The binder, an antibody Fv, covered a patch of strands and adjoining loops on a glyoxalase from Burkholderiales, where a proline and a tryptophan lay among charged side chains. All structures and effects on binding were computational predictions, not measurements.

Target sequence: MDSARRGAEARAFVPASDFARSQQFYLDLGFAREFAQADLAGFRLGSTAFLLQNFHVPEHTANFQMHLTLADLDGFWAKLQRDSLAERYGVRAEPPSVKPWGLKDMVLFDPSGVLWRIAQRLELPT

Starting binder: VH: EVQLVESGGGLVQPDGSLRLSCAVSGYSISSGSMFNWIRQTPGKGLEWVASVFGNTVEFYNPSVKGRITISRDGSKNTFYLQMNSLRAEDTAVYYCAKTVSVDGTVGLAVWGQGTLVTVSS VL: DIQLTQSPSSLSASVGDRVTITCRASKSVIYEGNNYLNWYQQKPGRAPKLLIYAASRLESGVPSRFSGSGSGTDFTLTISSLQPEDFATYYCQQAYELPLTFGQGTKVEIK

Backbone model:
Amino acid sequence: MDSARRGAEARAFVPASDFARSQQFYLDLGFAREFAQADLAGFRLGSTAFLLQNFHVPEHTANFQMHLTLADLDGFWAKLQRDSLAERYGVRAEPPSVKPWGLKDMVLFDPSGVLWRIAQRLELPT
Amino acid sequence: EVQLVESGGGLVQPDGSLRLSCAVSGYSISSGSMFNWIRQTPGKGLEWVASVFGNTVEFYNPSVKGRITISRDGSKNTFYLQMNSLRAEDTAVYYCAKTVSVDGTVGLAVWGQGTLVTVSS
Amino acid sequence: DIQLTQSPSSLSASVGDRVTITCRASKSVIYEGNNYLNWYQQKPGRAPKLLIYAASRLESGVPSRFSGSGSGTDFTLTISSLQPEDFATYYCQQAYELPLTFGQGTKVEIK
């Protein structure tokens, strides 16, 4: 095996309708920008990473979703509220709510319409 | 076949207490499904009361604040609803019901027959 | 909390009629492309019986004259040709988030 699989990493190309504005949004959200080029930027939060691209097709973006699992969803939500982030960017955010299948999750749209579902497991696997 | 059977209903005085039981067969209450108490009144229809999920997680409808406790006994494969400080508005048929597995898109597929709780002076 | 409003509250119909009941949710119930909206039938003295799950999927053993449609916030239960055993009360219920909530019910009576 399987050394070819060690260090494997997949990253989504996340669209942006306003590349500069989207970059600032993800910085304000708490992602670290690992690099930035004219039409591409890399972002990381813990073990999660994606590539922000200066490319936007409205129908594609409207169906684009990202799922992020965190250990402390309520803390993440509280920070969003303290920073008024959704209001500042004019984006939709919905507070955490418990799902009958064992997750607590919230909804956050980015400035281009990308949907983030941000979740916390209610009971860890044993 | 999964079956749920409620017991413990009856007539109780206001401010009294009652414990309902839901005996589960054909499925472990410690597995990754949610087991629920749902009540129904003639005037208000169906209302979710409380749930157990897995081994450690319990949920309550805010409307039953502080008066109701759900619990489980894995060795008897049974979960319970302890109701205290009962009021007339707690008069209802109480059902236990199971949601599908953790990934389920199916609603409350298995119901017990119901047990009547009547609170009257 | 997600409020579910059914319409109508009651109706009278004859055997063979097409019956339509609507349910409106105060908030979208979509998660990962699935609608977490269920329909139940209840006859007097009995527990509710699951008819439709995920807005449009028929539960095993339920006659094909029952169908569900809609997405997001607006949902419909249809009985294509009402039978004598279909005179009952029908409830919608959301399973998107806790607290689980039900519509107020729609009673279908014989005309």

Residues were numbered sequentially along each chain. Each design was built from and compared with the parent sequence, the best obtained up to that point.

## Design 1

Binding was evaluated for VH Phe59Val with VL Glu97Gly, which together were predicted to hurt it. In the parent sequence, Phe59 (CDR-H2) lay against target Val98 and Leu122, and Glu97 (CDR-L3) hydrogen-bonded to target Ser97. No reliable pose emerged, and the effects of shortening each side chain could not be separated.

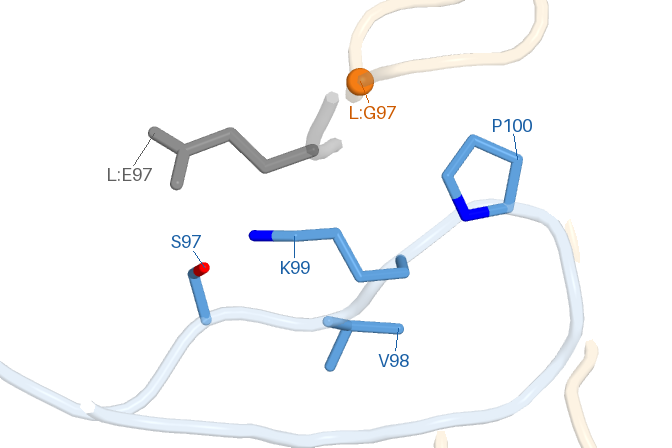
VL Glu97Gly near target Ser97, Val98, Lys99 and Pro100, with the old side chain gray, the new orange and the target blue. Only one of the repeated predictions is pictured each time, with dashes for its possible hydrogen bonds; a bond that most other predictions lack is treated as absent in the text.

## Design 2

When the binder carried VL Leu98Pro, its predicted affinity fell sharply. Leu98 (CDR-L3) had contacted target Val98 and Pro100 and formed a backbone-to-backbone hydrogen bond with Val98. The variant could not be placed confidently. Proline lacks an amide hydrogen and restricts the backbone, so it may have disrupted that pairing.

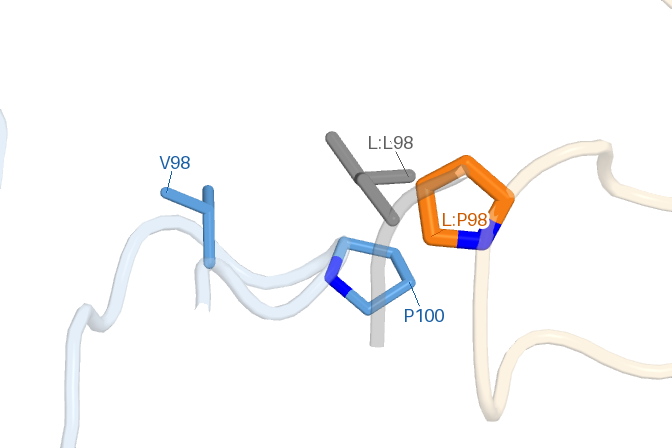
VL Leu98Pro beside target Val98 and Pro100.

## Design 3

Following VL Tyr36Gly and Leu98Phe, the modelled complex was less stable. Its pose was uncertain. Glycine removed a CDR-L1 ring that had rested against target Trp101, while phenylalanine may have crowded target Val98 and Pro100. Either could have been responsible.

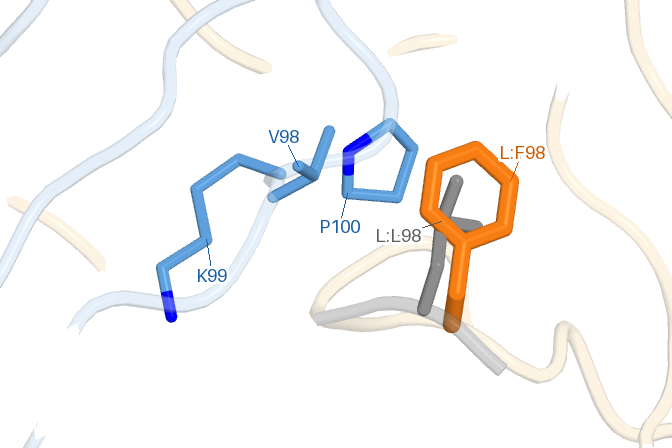
VL Leu98Phe near target Val98, Lys99 and Pro100.

## Design 4

The effect of VH Phe59Arg was to reduce predicted binding greatly. No dependable pose was found. Target Val98 and Leu122, the partners of Phe59, offered a hydrophobic surface that probably suited an aromatic ring better than a flexible, charged side chain.

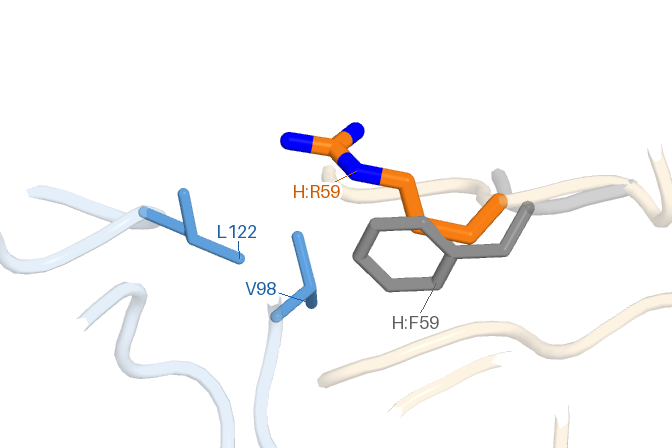
VH Phe59Arg beside target Val98 and Leu122.

## Design 5

In the presence of VL Tyr31Ile, modelled binding appeared diminished. Tyr31 (CDR-L1) had contacted target Trp101 and Arg117; isoleucine kept Arg117 but exchanged Trp101 for target Val107. VH Phe53 also lost Trp101. New contacts from VH Val57 and Val106 did not compensate, suggesting that aromatic packing around the tryptophan mattered.

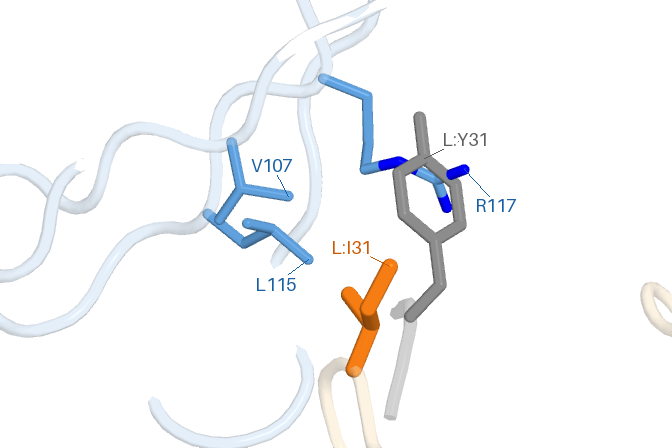
VL Tyr31Ile near target Val107, Leu115 and Arg117, with the old binder superimposed on the new pose.

## Design 6

VH Phe53Tyr and Asn55Ala, evaluated together in CDR-H2, helped predicted binding. Phe53 had contacted target Trp101 and Gly102, whereas Tyr53 lay against Gly102, Leu122 and Glu123. Ala55 retained the hydrogen bond to target Glu123, which needed only its backbone. Elsewhere, VH Val106 reached target Trp101, and VL Glu97 gained a salt bridge with target Lys99. Neither edit could be credited alone, and both entered the parent sequence.

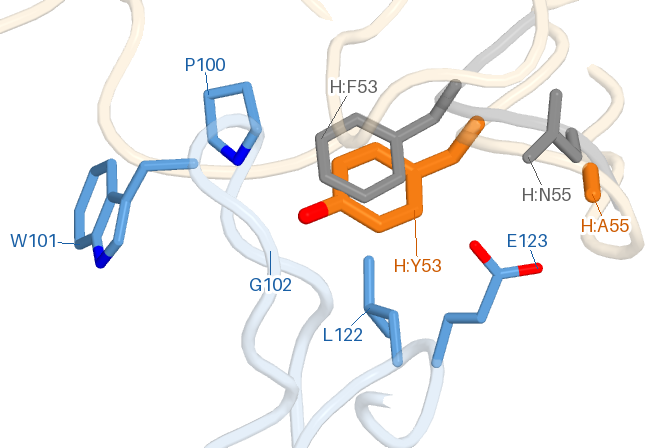
VH Phe53Tyr and Asn55Ala near target Pro100, Trp101, Gly102, Leu122 and Glu123.

## Design 7

Once the binder carried VL Leu100Trp, its expected affinity dropped steeply. Leu100 (CDR-L3) had sat against target Pro100. The variant had no trustworthy pose, possibly because the bulky indole did not fit there.

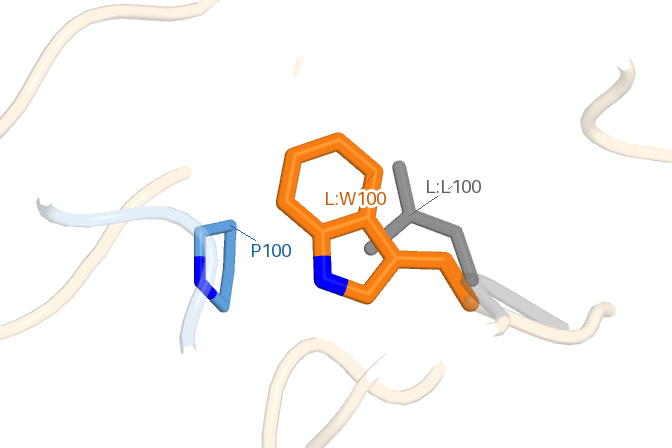
VL Leu100Trp beside target Pro100, superimposed on the earlier design's pose.

## Design 8

After VH Ala55Tyr and VL Tyr96Glu, the complex was predicted to be less stable. Tyr55 kept the backbone bond to target Glu123. Tyr96 (CDR-L3) had contacted target Lys99 and hydrogen-bonded to target Arg117; glutamate instead formed a salt bridge and backbone bond with Lys99. VL Ile30 also lost its backbone bond to Arg117, and VH Tyr53 shifted from target Leu122 and Glu123 to Trp101. The new charge pair apparently did not offset these changes.

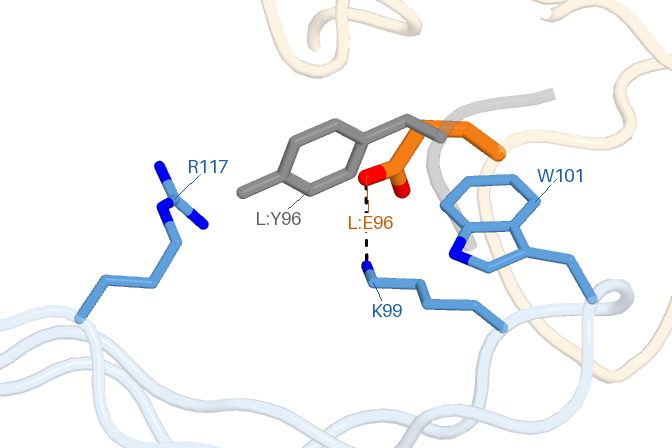
VL Tyr96Glu near target Lys99, Trp101 and Arg117.

## Design 9

Combining VH Tyr53Ala and Gly54Asn with VL Tyr31Glu and Tyr96Leu severely reduced predicted binding. No pose was convincing. Gly54 had only grazed target Glu123, but the tyrosines had supplied broad packing, along with hydrogen bonds from Tyr31 to target His67 and Asp105 and from Tyr96 to target Arg117. Their joint removal was a plausible cause.

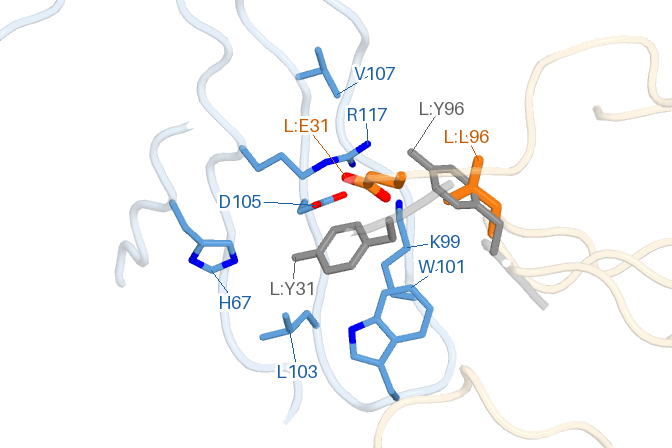
VL Tyr31Glu and Tyr96Leu near target His67, Lys99, Trp101, Asp105 and Arg117, superimposed on the earlier design's pose.

## Design 10

With VL Glu32Gly present, computed binding appeared enhanced. Glu32 (CDR-L1) had only brushed target His67, and glycine made no persistent contact, so the contacts did not explain the gain. The edit was carried into the parent sequence.

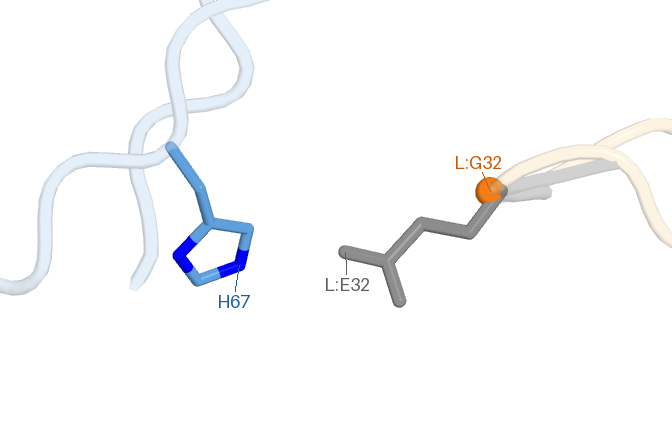
VL Glu32Gly near target His67.

## Design 11

Binding was assessed for VH Gly54Asn with VL Tyr96Phe, which were predicted to hurt it considerably. Phe96 still contacted target Lys99 but, lacking the hydroxyl, lost the bond to target Arg117. Asn54 made no lasting contact, VH Ala55 lost its bond to target Glu123, and VH Tyr53 moved from target Leu122 and Glu123 to Trp101. The missing hydroxyl, a disturbed CDR-H2 or both could have been responsible.

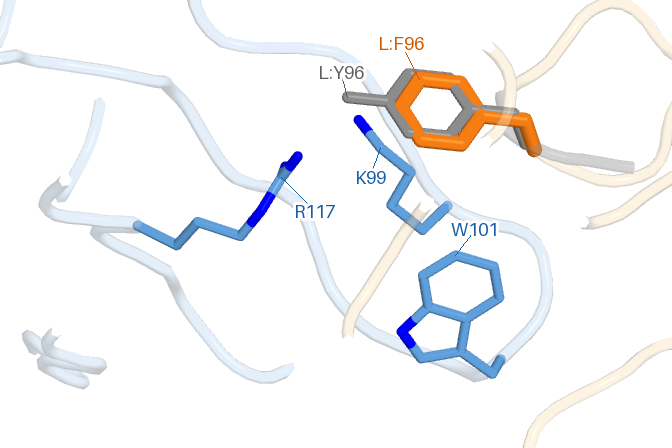
VL Tyr96Phe near target Lys99, Trp101 and Arg117.

## Design 12

When the binder carried VH Tyr53Pro, its predicted affinity fell. Proline retained none of the tyrosine's contacts with target Gly102, Leu122 and Glu123, and neighbouring VH Ala55 and Thr56 lost their hydrogen bonds to Glu123. This suggested that the edit both removed packing and reshaped the loop.

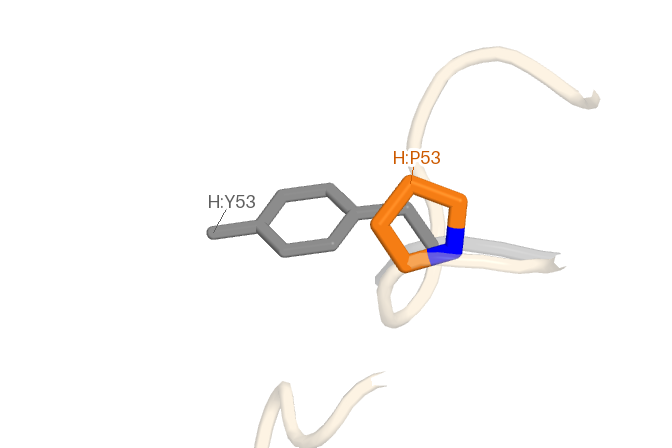
VH Tyr53Pro, with the old binder superimposed on the new pose and no target residue close enough to draw.

## Design 13

Following VH Met34Glu, Tyr53Arg and Val106Leu with VL Tyr31Arg, the modelled complex was much less stable. Its pose was unresolved. Met34 (CDR-H1) and Val106 (CDR-H3) had contacted target Pro100, Val106 and Tyr31 had contacted Trp101, and Tyr53 had covered Gly102. New charges probably suited this nonpolar stretch poorly, and target Arg117 may have repelled Arg31, although no edit was isolated.

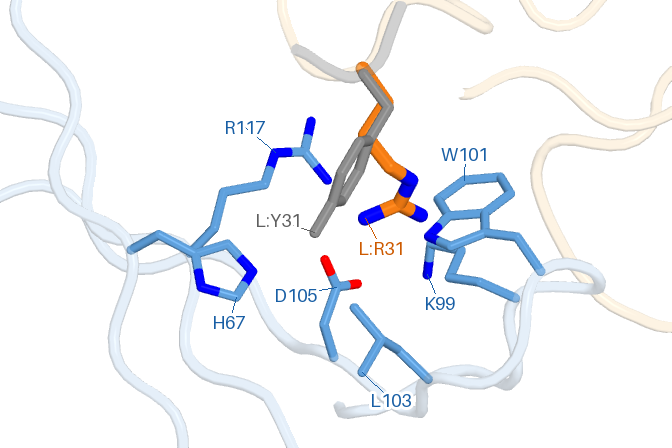
VL Tyr31Arg near target His67, Trp101, Asp105 and Arg117, superimposed on the earlier design's pose.

## Design 14

Together, VH Val57Asn, Thr99Val and Gly107Ala with VL Glu59Gln boosted predicted binding. Val57 (CDR-H2) had been marginal to the interface, whereas asparagine hydrogen-bonded to the backbone of target Leu122. In CDR-H3, Thr99 had only skimmed target Pro100, while the similarly shaped but nonpolar valine settled against it. VH position 107 and VL position 59 made no regular contact before or after. The new contacts plausibly explained the gain, but neither was tested alone. All four edits joined the parent sequence.

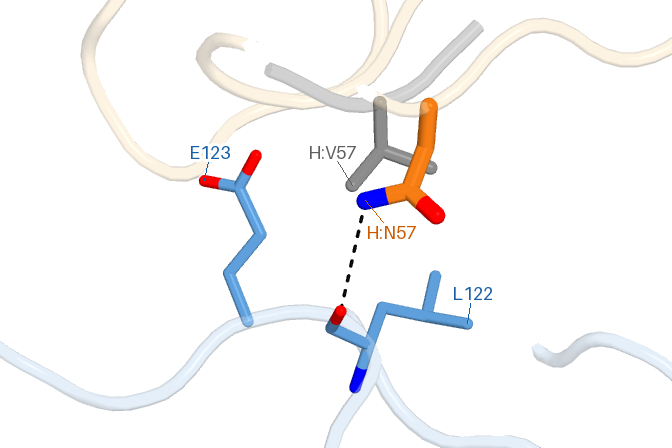
VH Val57Asn beside target Leu122 and Glu123.

## Design 15

In the presence of VH Asn57Gln, predicted binding appeared essentially unaffected. The longer amide kept the bond to the backbone of target Leu122 and added packing against that residue, without evident benefit. The parent sequence retained asparagine.

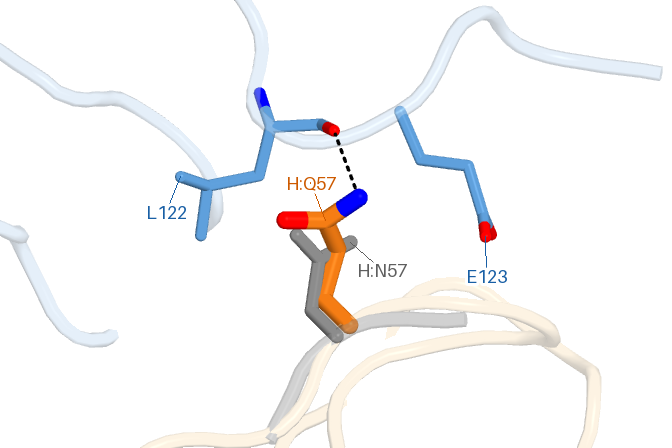
VH Asn57Gln beside target Leu122 and Glu123.

## Design 16

VH Val99Ala and Val106Phe were evaluated with VL Tyr36Ile and Leu98Gly, and the set hurt predicted binding markedly. No credible pose was obtained. Alanine and glycine trimmed side chains that had met target Pro100 and Val98, respectively, while the other edits reshaped partners of target Trp101. A poorer fit was likely, but could not be assigned to one edit.

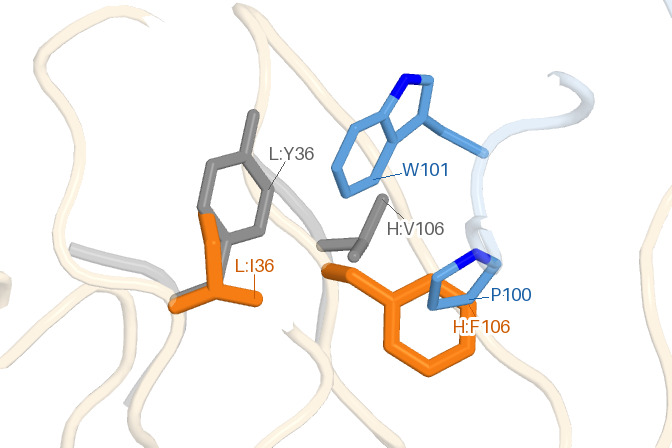
VH Val106Phe and VL Tyr36Ile near target Pro100 and Trp101, superimposed on the earlier design's pose.

## Final sequence and target preferences

Design 14 was the best overall, with a confidently modelled interface and far better predicted binding than the start. It carried VH Phe53Tyr, Asn55Ala, Val57Asn, Thr99Val and Gly107Ala, and VL Glu32Gly and Glu59Gln.

Final binder: VH: EVQLVESGGGLVQPDGSLRLSCAVSGYSISSGSMFNWIRQTPGKGLEWVASVYGATNEFYNPSVKGRITISRDGSKNTFYLQMNSLRAEDTAVYYCAKVVSVDGTVALAVWGQGTLVTVSS VL: DIQLTQSPSSLSASVGDRVTITCRASKSVIYGGNNYLNWYQQKPGRAPKLLIYAASRLQSGVPSRFSGSGSGTDFTLTISSLQPEDFATYYCQQAYELPLTFGQGTKVEIK

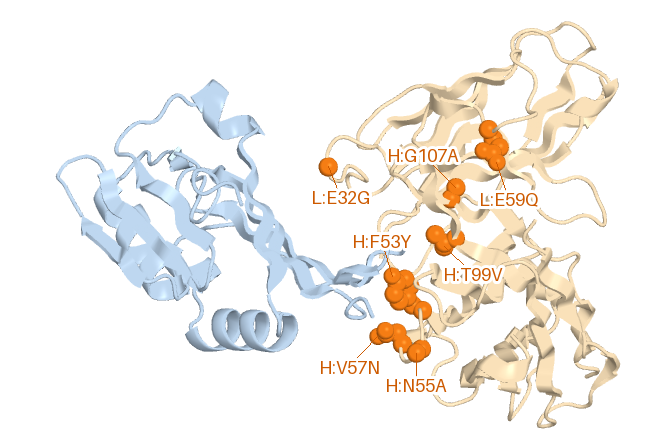
The final complex, with the target pale blue, the binder pale orange and side chains differing from the start as orange spheres.

The predictions favored close nonpolar packing along target Val98 to Gly102. Aliphatic VH Met34, VH Val99 and VL Leu100 met Pro100, while VH Val106 and aromatic VL Tyr31 and Tyr36 surrounded Trp101. VL Leu98 paired with the Val98 backbone, and the rings of VH Phe59 and Tyr53 linked Val98 and Gly102, respectively, to target Leu122.

Around this core, the favored design kept polar partners: VL Tyr96 and the Ile30 backbone for target Arg117, VL Glu97 for Ser97 and Lys99, and VL Lys27 for Glu94. VH Ala55 and Thr56 bonded to target Glu123, and either amide at VH 57 served the Leu122 backbone.

Single edits argued against proline at VH 53 or VL 98, arginine at VH 59, tryptophan at VL 100 and isoleucine at VL 31. Combined edits more tentatively disfavored replacing VH Gly54 or VL Tyr96, or placing charges against the nonpolar core.